The target is a DUF309 domain-containing protein from Alphaproteobacteria.

Target sequence: MNVPSHASGPLPWPQWAHVPGEPGAVDADYETLGLAKAMVPSAFRGYVPARHPALRYGLALNDRGYFWEAQEVLEAVWAAAPQGGRERILLRACIQIANANLRLRMQRARSAARLFGDALGELRALNSRKAAAAGDGFVETFPVPALVALLQAKLGRPELSKADWIALGATART

Starting binder: SLLEALKREVRRAGPTDAAEAVEVVRRFVLENLEGSEDEDAQDLKDDLLGIVRKFSRYKDPQVIRHLAFILSQ

A model of the two together, with the target as the first chain:
Amino acid sequence: MNVPSHASGPLPWPQWAHVPGEPGAVDADYETLGLAKAMVPSAFRGYVPARHPALRYGLALNDRGYFWEAQEVLEAVWAAAPQGGRERILLRACIQIANANLRLRMQRARSAARLFGDALGELRALNSRKAAAAGDGFVETFPVPALVALLQAKLGRPELSKADWIALGATART
Amino acid sequence: SLLEALKREVRRAGPTDAAEAVEVVRRFVLENLEGSEDEDAQDLKDDLLGIVRKFSRYKDPQVIRHLAFILSQ
């Protein structure tokens, strides 16, 4: 018998990408984002699974140019992540990267560079921590060294442009 | 950073404390960010306003009043 899989299937994309501060800007598509945020538990037990649908959706939002929306969803995941844990550090770096990508879209390159620097600092703090392994965990499966190298390369450029945004979805194989 | 913490705290506001969050953002913007040509100040102002606008969906008259004041600038 066919069991409906749409309740756990792909989430719809927002109908538009929000850019704050533009004249005539409308609110973000919060109704669509609410579908993903409703999948976030009040608290993750012990770690955040790499394949959690809200986490994957948040990373994918970034890679599809929904930079504001990625921050909104990833913040919800962050709030549910274990307090003081490595997941919160990695999520904060991802949120900062999405924010930097948004600044590049807004042609605010100095702000974007600072946010990339903040993300790099978070990831360095993460590398200095020891963690109990959870094989399917977000932190354990995310290729942090590759993201660090990419951030370093972007920060080495004399001037960033909107083409310098960073995808997080290359890591969504987790 | 302290500025990311501010955005996070404002983002966390729910129906019972949204009106206070919007008023805090209004005061912070007027006292610290208004009139600045600094790119970072403009980014923060835009982000805070973007975050608090979602609270209009709670239909709290105080939230609506505060948002109308902020947006009339």
């Amino acid at each position: 018998m066919n069991v409906p899989s749409h309740a756990s299937g792909p989430l719809p994309w927002p109908q538009w990408a929000h850019v704050p501060g533009e004249p005539g800007a409308v609110d973000a598509d919060y109704e669509t984002l609410g579908l993903a945020k409703a999948m976030v538990p009040s608290a993750f037990r012990g770690y955040v699974p790499a394949r959690h649908p809200a986490l994957r959706y948040g990373l994918a939002l970034n890679d599809r140019g929904y930079f504001w929306e990625a921050q909104e969803v990833l913040e919800a995941v962050w709030a549910a992540a274990p307090q003081g844990g490595r997941e919160r550090i990695l999520l904060r770096a991802c949120i900062q990267i999405a924010n930097a990508n948004l600044r590049l879209r807004m042609q605010r390159a100095r702000s974007a560079a600072r946010l990339f620097g903040d993300a790099l600092g978070e990831l360095r703090a993460l590398n200095s921590r020891k963690a109990a392994a959870a094989g399917d965990g977000f932190v354990e499966t995310f290729p942090v060294p590759a993201l660090v190298a990419l951030l370093q390369a972007k920060l080495g450029r004399p001037e960033l442009s909107k083409a310098d945004w960073i995808a997080l979805g290359a890591t969504a194989r987790t | 950073s302290l500025l990311e913490a501010l955005k996070r705290e404002v983002r966390r506001a729910g129906p019972t404390d949204a009106a206070e969050a919007v008023e805090v953002v209004r005061r912070f913007v007027l006292e610290n960010l208004e009139g600045s040509e600094d790119e970072d100040a403009q980014d923060l102002k835009d982000d805070l306003l973007g975050i608090v606008r979602k609270f209009s969906r709670y239909k709290d008259p105080q939230v609506i009043r505060h948002l109308a004041f902020i947006l009339s600038q």

All structures and changes in binding described here are computed predictions, not laboratory measurements.

## Step 1: D43E

Asp43, on the binder's third helix, forms salt bridges with target Arg103 and Arg108 and a hydrogen bond with Ser111. The model says D43E weakens the interface. It cannot place the mutant reliably, so there are no new contacts to read. Since the charge is unchanged, the extra methylene probably puts the carboxylate out of register.

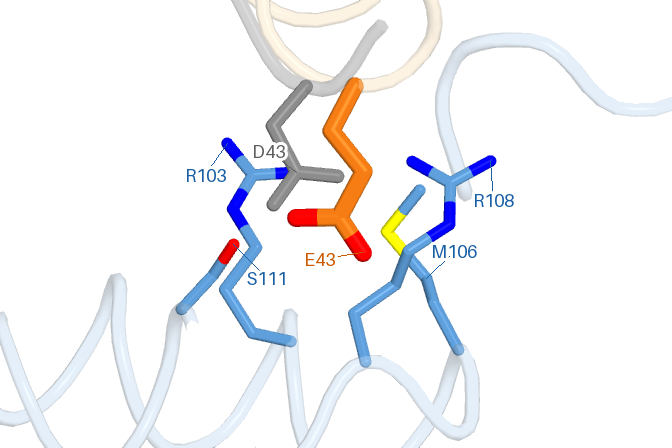
D43E overlaid on the baseline pose, with the old side chain gray, the new one orange, and target Arg103, Met106, Arg108 and Ser111 blue. The close-ups each come from a single predicted structure, whose polar contacts are dashed; the text counts only contacts that most of the models share.

## Step 2: K54A

Further along helix 3, binder Lys54 rests against target Tyr30 and pairs with Glu72, but also lies near the positive Lys37. For predicted binding, K54A is beneficial, and it becomes the baseline.

Ala54 keeps the Tyr30 contact and the binder shifts. Its Asp46 now pairs with target Arg103, its Arg57 with Asp27, and its Tyr58 meets Tyr30. Binder Lys7 moves away from the like-charged Arg103, while binder Arg8 gives up target Glu75 and Trp78. Reduced repulsion and the new contacts plausibly outweigh the lost salt bridges.

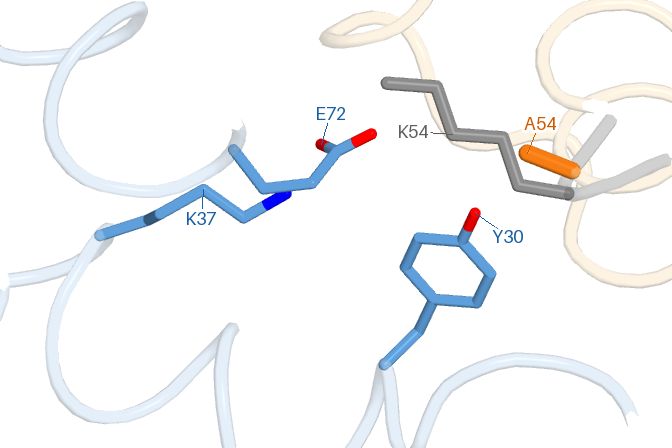
K54A with target Tyr30, Lys37 and Glu72.

## Step 3: D46K

Binder Asp46 touches target Pro20 and bridges Arg103 and Arg108. Reversing its charge with D46K is a probable large impairment. No dependable pose emerges, presumably because lysine repels the arginines that aspartate attracted.

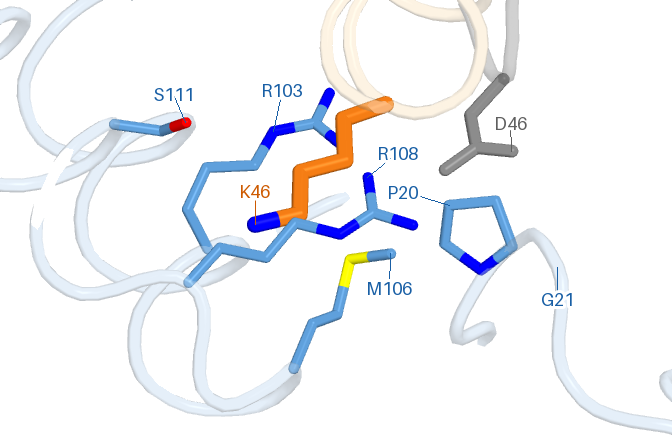
D46K overlaid on the baseline pose, near target Pro20, Arg103 and Arg108.

## Step 4: G50V

Gly50, in binder helix 3, only grazes target Tyr30 and Trp68. According to the model, G50V greatly weakens the interface, leaving the docking uncertain. There may be no room for a branched side chain where the helix passes these rings.

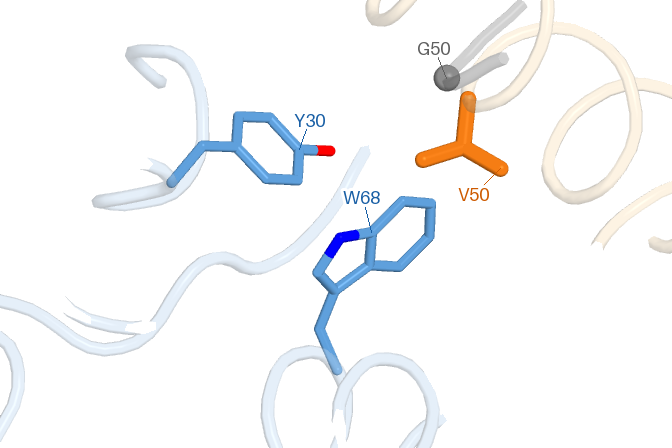
G50V with target Tyr30 and Trp68.

## Step 5: R65G

On binder helix 4, Arg65 lies against target Ala79. For computed binding, R65G is very harmful, and the complex is no longer well defined. Glycine removes the side chain and tends to destabilize helices; either effect could be responsible.

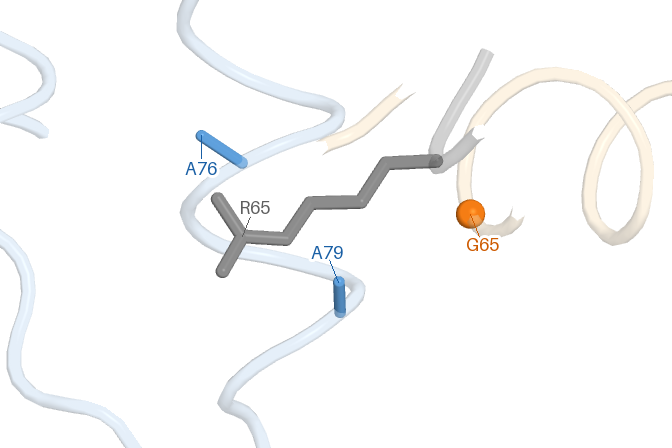
R65G beside target Ala76 and Ala79.

## Step 6: H66Q

Binder His66 hydrogen-bonds to target Glu72 and leans on Glu75. H66Q comes out as a probable major impairment, with no trustworthy placement. Glutamine can also form hydrogen bonds, so a neutral amide apparently offers too little to this acidic patch.

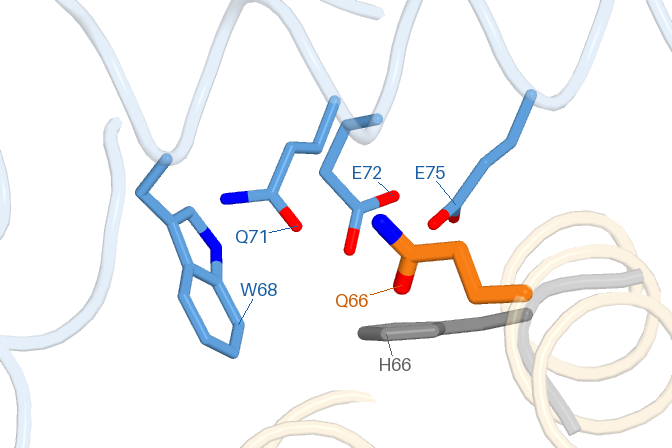
H66Q overlaid on the baseline pose, with target Trp68, Gln71, Glu72 and Glu75.

## Step 7: F69M

Phe69, on binder helix 4, nestles among target Glu75, Trp78, Arg92 and Ile95. The model has F69M sharply weakening the interface and settles on no clear arrangement. Methionine is hydrophobic too, but its flexible chain probably cannot replace the broad, rigid face of the ring.

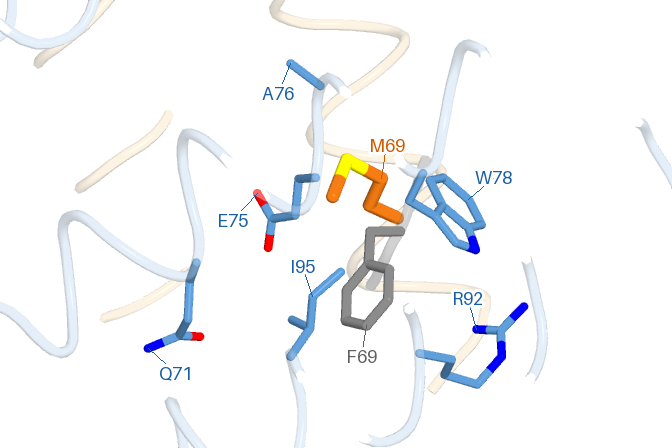
F69M overlaid on the baseline pose, among target Glu75, Trp78, Arg92 and Ile95.

## Step 8: R57H

Late in binder helix 3, Arg57 forms a salt bridge with target Asp27. R57H is expected to be very harmful to binding, and its pose is unreliable. Histidine, shorter and mostly neutral, is unlikely to sustain that pairing.

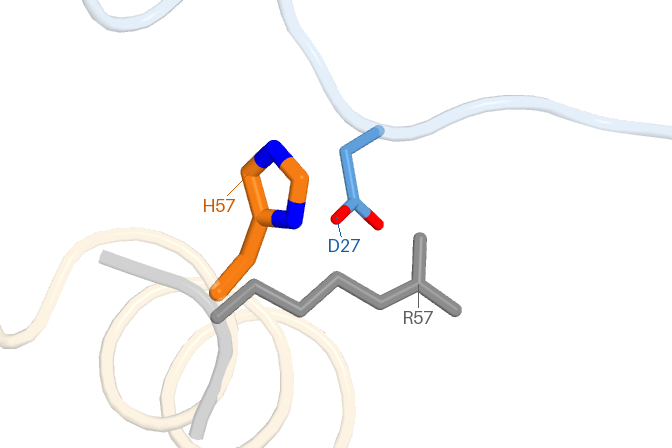
R57H with target Asp27.

## Step 9: D60N

Asp60, in the loop between binder helices 3 and 4, pairs with target Lys37. D60N is a probable impairment. The new contacts are unresolved, but asparagine has nearly the same shape, which points to the lost charge.

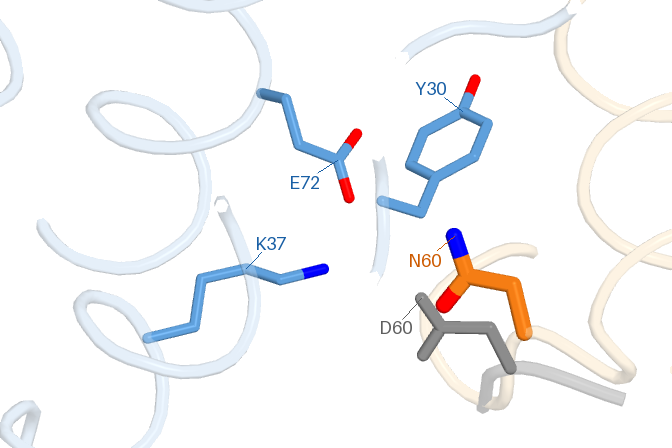
D60N with target Tyr30, Lys37 and Glu72.

## Step 10: S72Y

Near the binder's C terminus, Ser72 touches target Trp78 and hydrogen-bonds to Arg92. The model says S72Y weakens the interface severely, and it finds no convincing pose. Tyrosine is likely too bulky, and carries its hydroxyl much farther from the backbone.

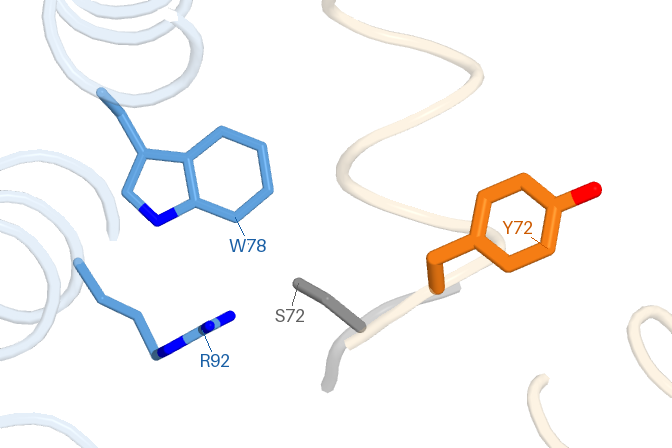
S72Y overlaid on the baseline pose, beside target Trp78 and Arg92.

## Step 11: D43L

In the K54A baseline, binder Asp43 engages target Arg103, Arg108, Arg114 and Ser111. For modelled binding, D43L is very harmful, and the binder's position becomes uncertain. Leucine's side chain offers neither salt bridges nor hydrogen bonds. Taken with D43E, this suggests that the site needs both negative charge and a short reach.

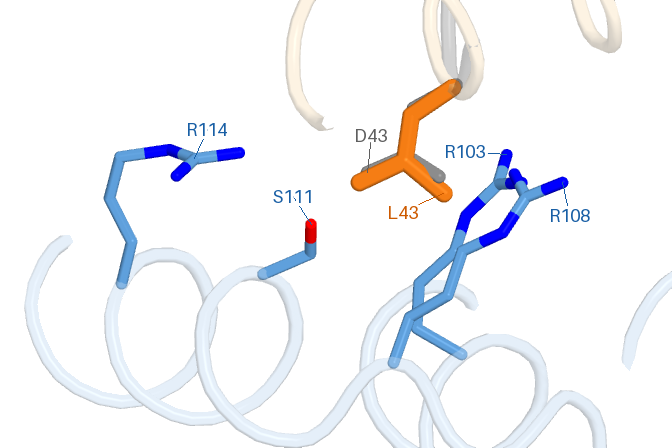
D43L overlaid on the baseline pose, with target Arg103, Arg108, Ser111 and Arg114.

## Step 12: D40N

Early in binder helix 3, Asp40 pairs with target Arg114. The prediction for D40N is a large impairment, without a credible docking. An amide's hydrogen bonding seems a poor substitute for a full charge on this arginine-rich surface.

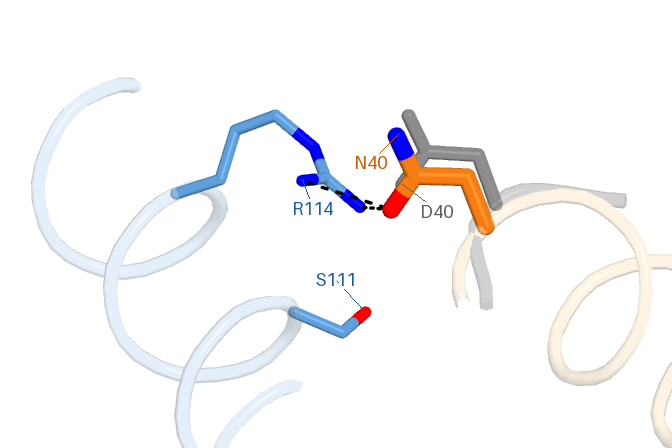
D40N with target Ser111 and Arg114.

## Step 13: D46A

D46A trims away the binder carboxylate that sits by target Pro20 and pairs with Arg103 and Arg108. The modelled interface is much weaker, and its geometry is unclear. Alanine introduces neither bulk nor positive charge, so losing the acid may also explain much of the D46K result.

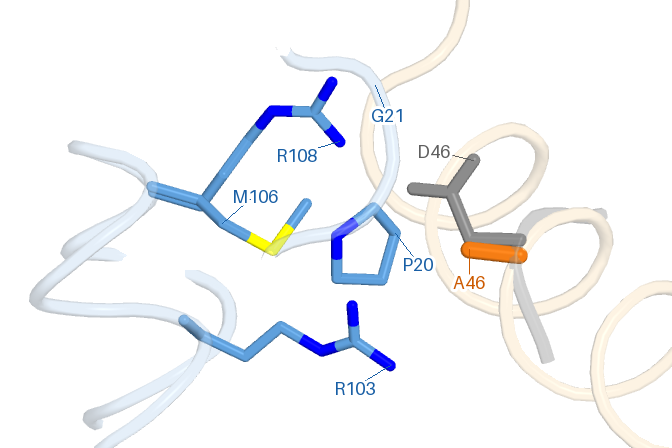
D46A near target Pro20, Arg103 and Arg108.

## Step 14: H66R

H66R replaces the binder histidine that hydrogen-bonds to target Glu72 and touches Glu75. For predicted binding, it is highly beneficial, and it joins K54A in the baseline.

Arg66 forms salt bridges with both glutamates and lies against target Trp68. Elsewhere, binder Tyr58 gains a hydrogen bond to target Asp27. A long, positively charged side chain appears to suit this patch, which would also explain why neutral glutamine does not.

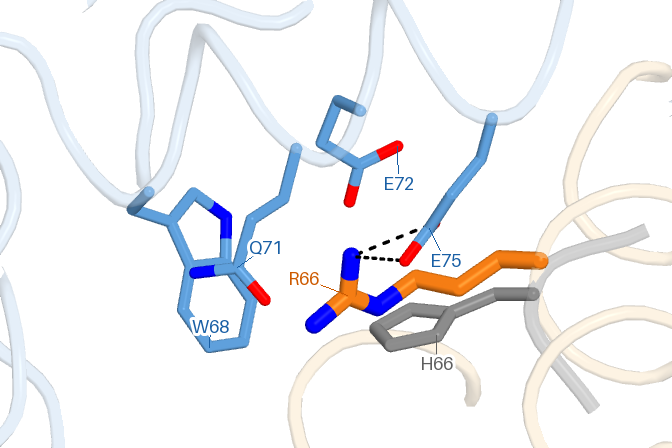
H66R with target Trp68, Gln71, Glu72 and Glu75.

## Step 15: Q62D

Early in binder helix 4, Gln62 rests against target Lys37. Against the new baseline, Q62D is a probable large impairment. Asp62 does gain a salt bridge to Lys37, but it also sits near target Glu72, and binder Asp46 loses its pairing with target Arg103. The repulsion and that distant loss plausibly cost more than the new bridge provides.

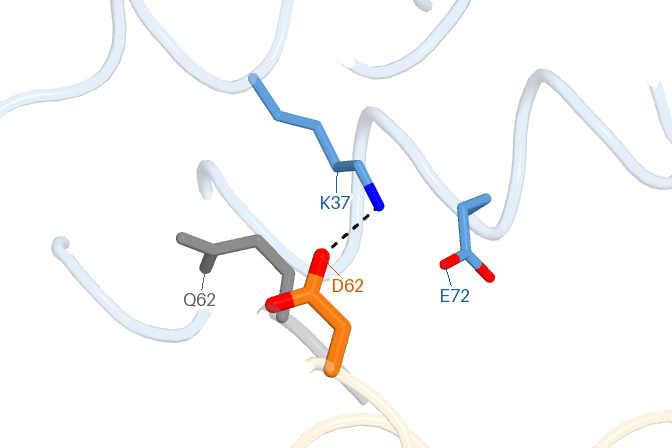
Q62D with target Lys37 and Glu72.

## Step 16: A21L

Ala21, on binder helix 2, makes no consistent contact with the target. The model says A21L greatly weakens the interface. Leu21 makes no lasting contact either, yet binder Asp46 loses its bridge to target Arg103, and binder Tyr58 its hydrogen bond to Asp27. Local contacts do not explain this; the larger side chain may disturb the binder's own helix packing.

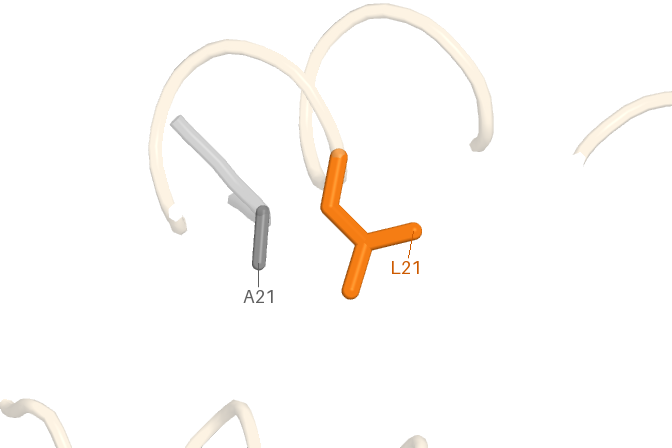
A21L, with no target residue near enough to be drawn.

## The resulting design

The best design carries K54A and H66R. Its predicted binding is far better than that of the starting binder, and its interface is modelled with confidence.

Final sequence: SLLEALKREVRRAGPTDAAEAVEVVRRFVLENLEGSEDEDAQDLKDDLLGIVRAFSRYKDPQVIRRLAFILSQ

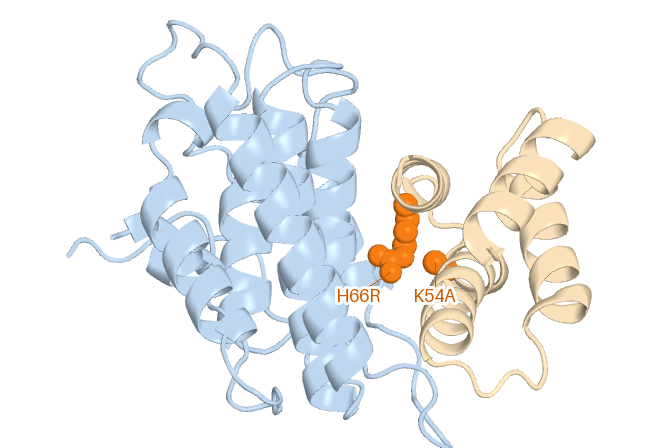
The final complex, with the target pale blue, the binder pale orange, and the side chains changed by K54A and H66R as orange spheres.

## What this target wants

The predictions favor a binder that matches the target's charges patch by patch. Binder Asp40, Asp43 and Asp46 face the cluster of target Arg103, Arg108 and Arg114, supported by binder Glu39 and Asp47, which remain untested. Acids are preferred here, and at position 43 specifically the shorter aspartate. Binder Asp60 likewise complements target Lys37. The target's acidic sites favor arginine, at binder position 57 for Asp27 and at 66 for Glu72 and Glu75.

For shape, the predictions favor an aromatic ring at binder position 69, against target Trp78 and Ile95, and small residues at positions 50, 54 and 72. They argue against neutralizing the paired acids, putting glycine at 65, or enlarging Ala21 to leucine, even though it lies off the interface. They also caution against a salt bridge that brings a like charge alongside it: near target Lys37 and Glu72, binder positions 54 and 62 both fare better with the neutral residue than with the charged one.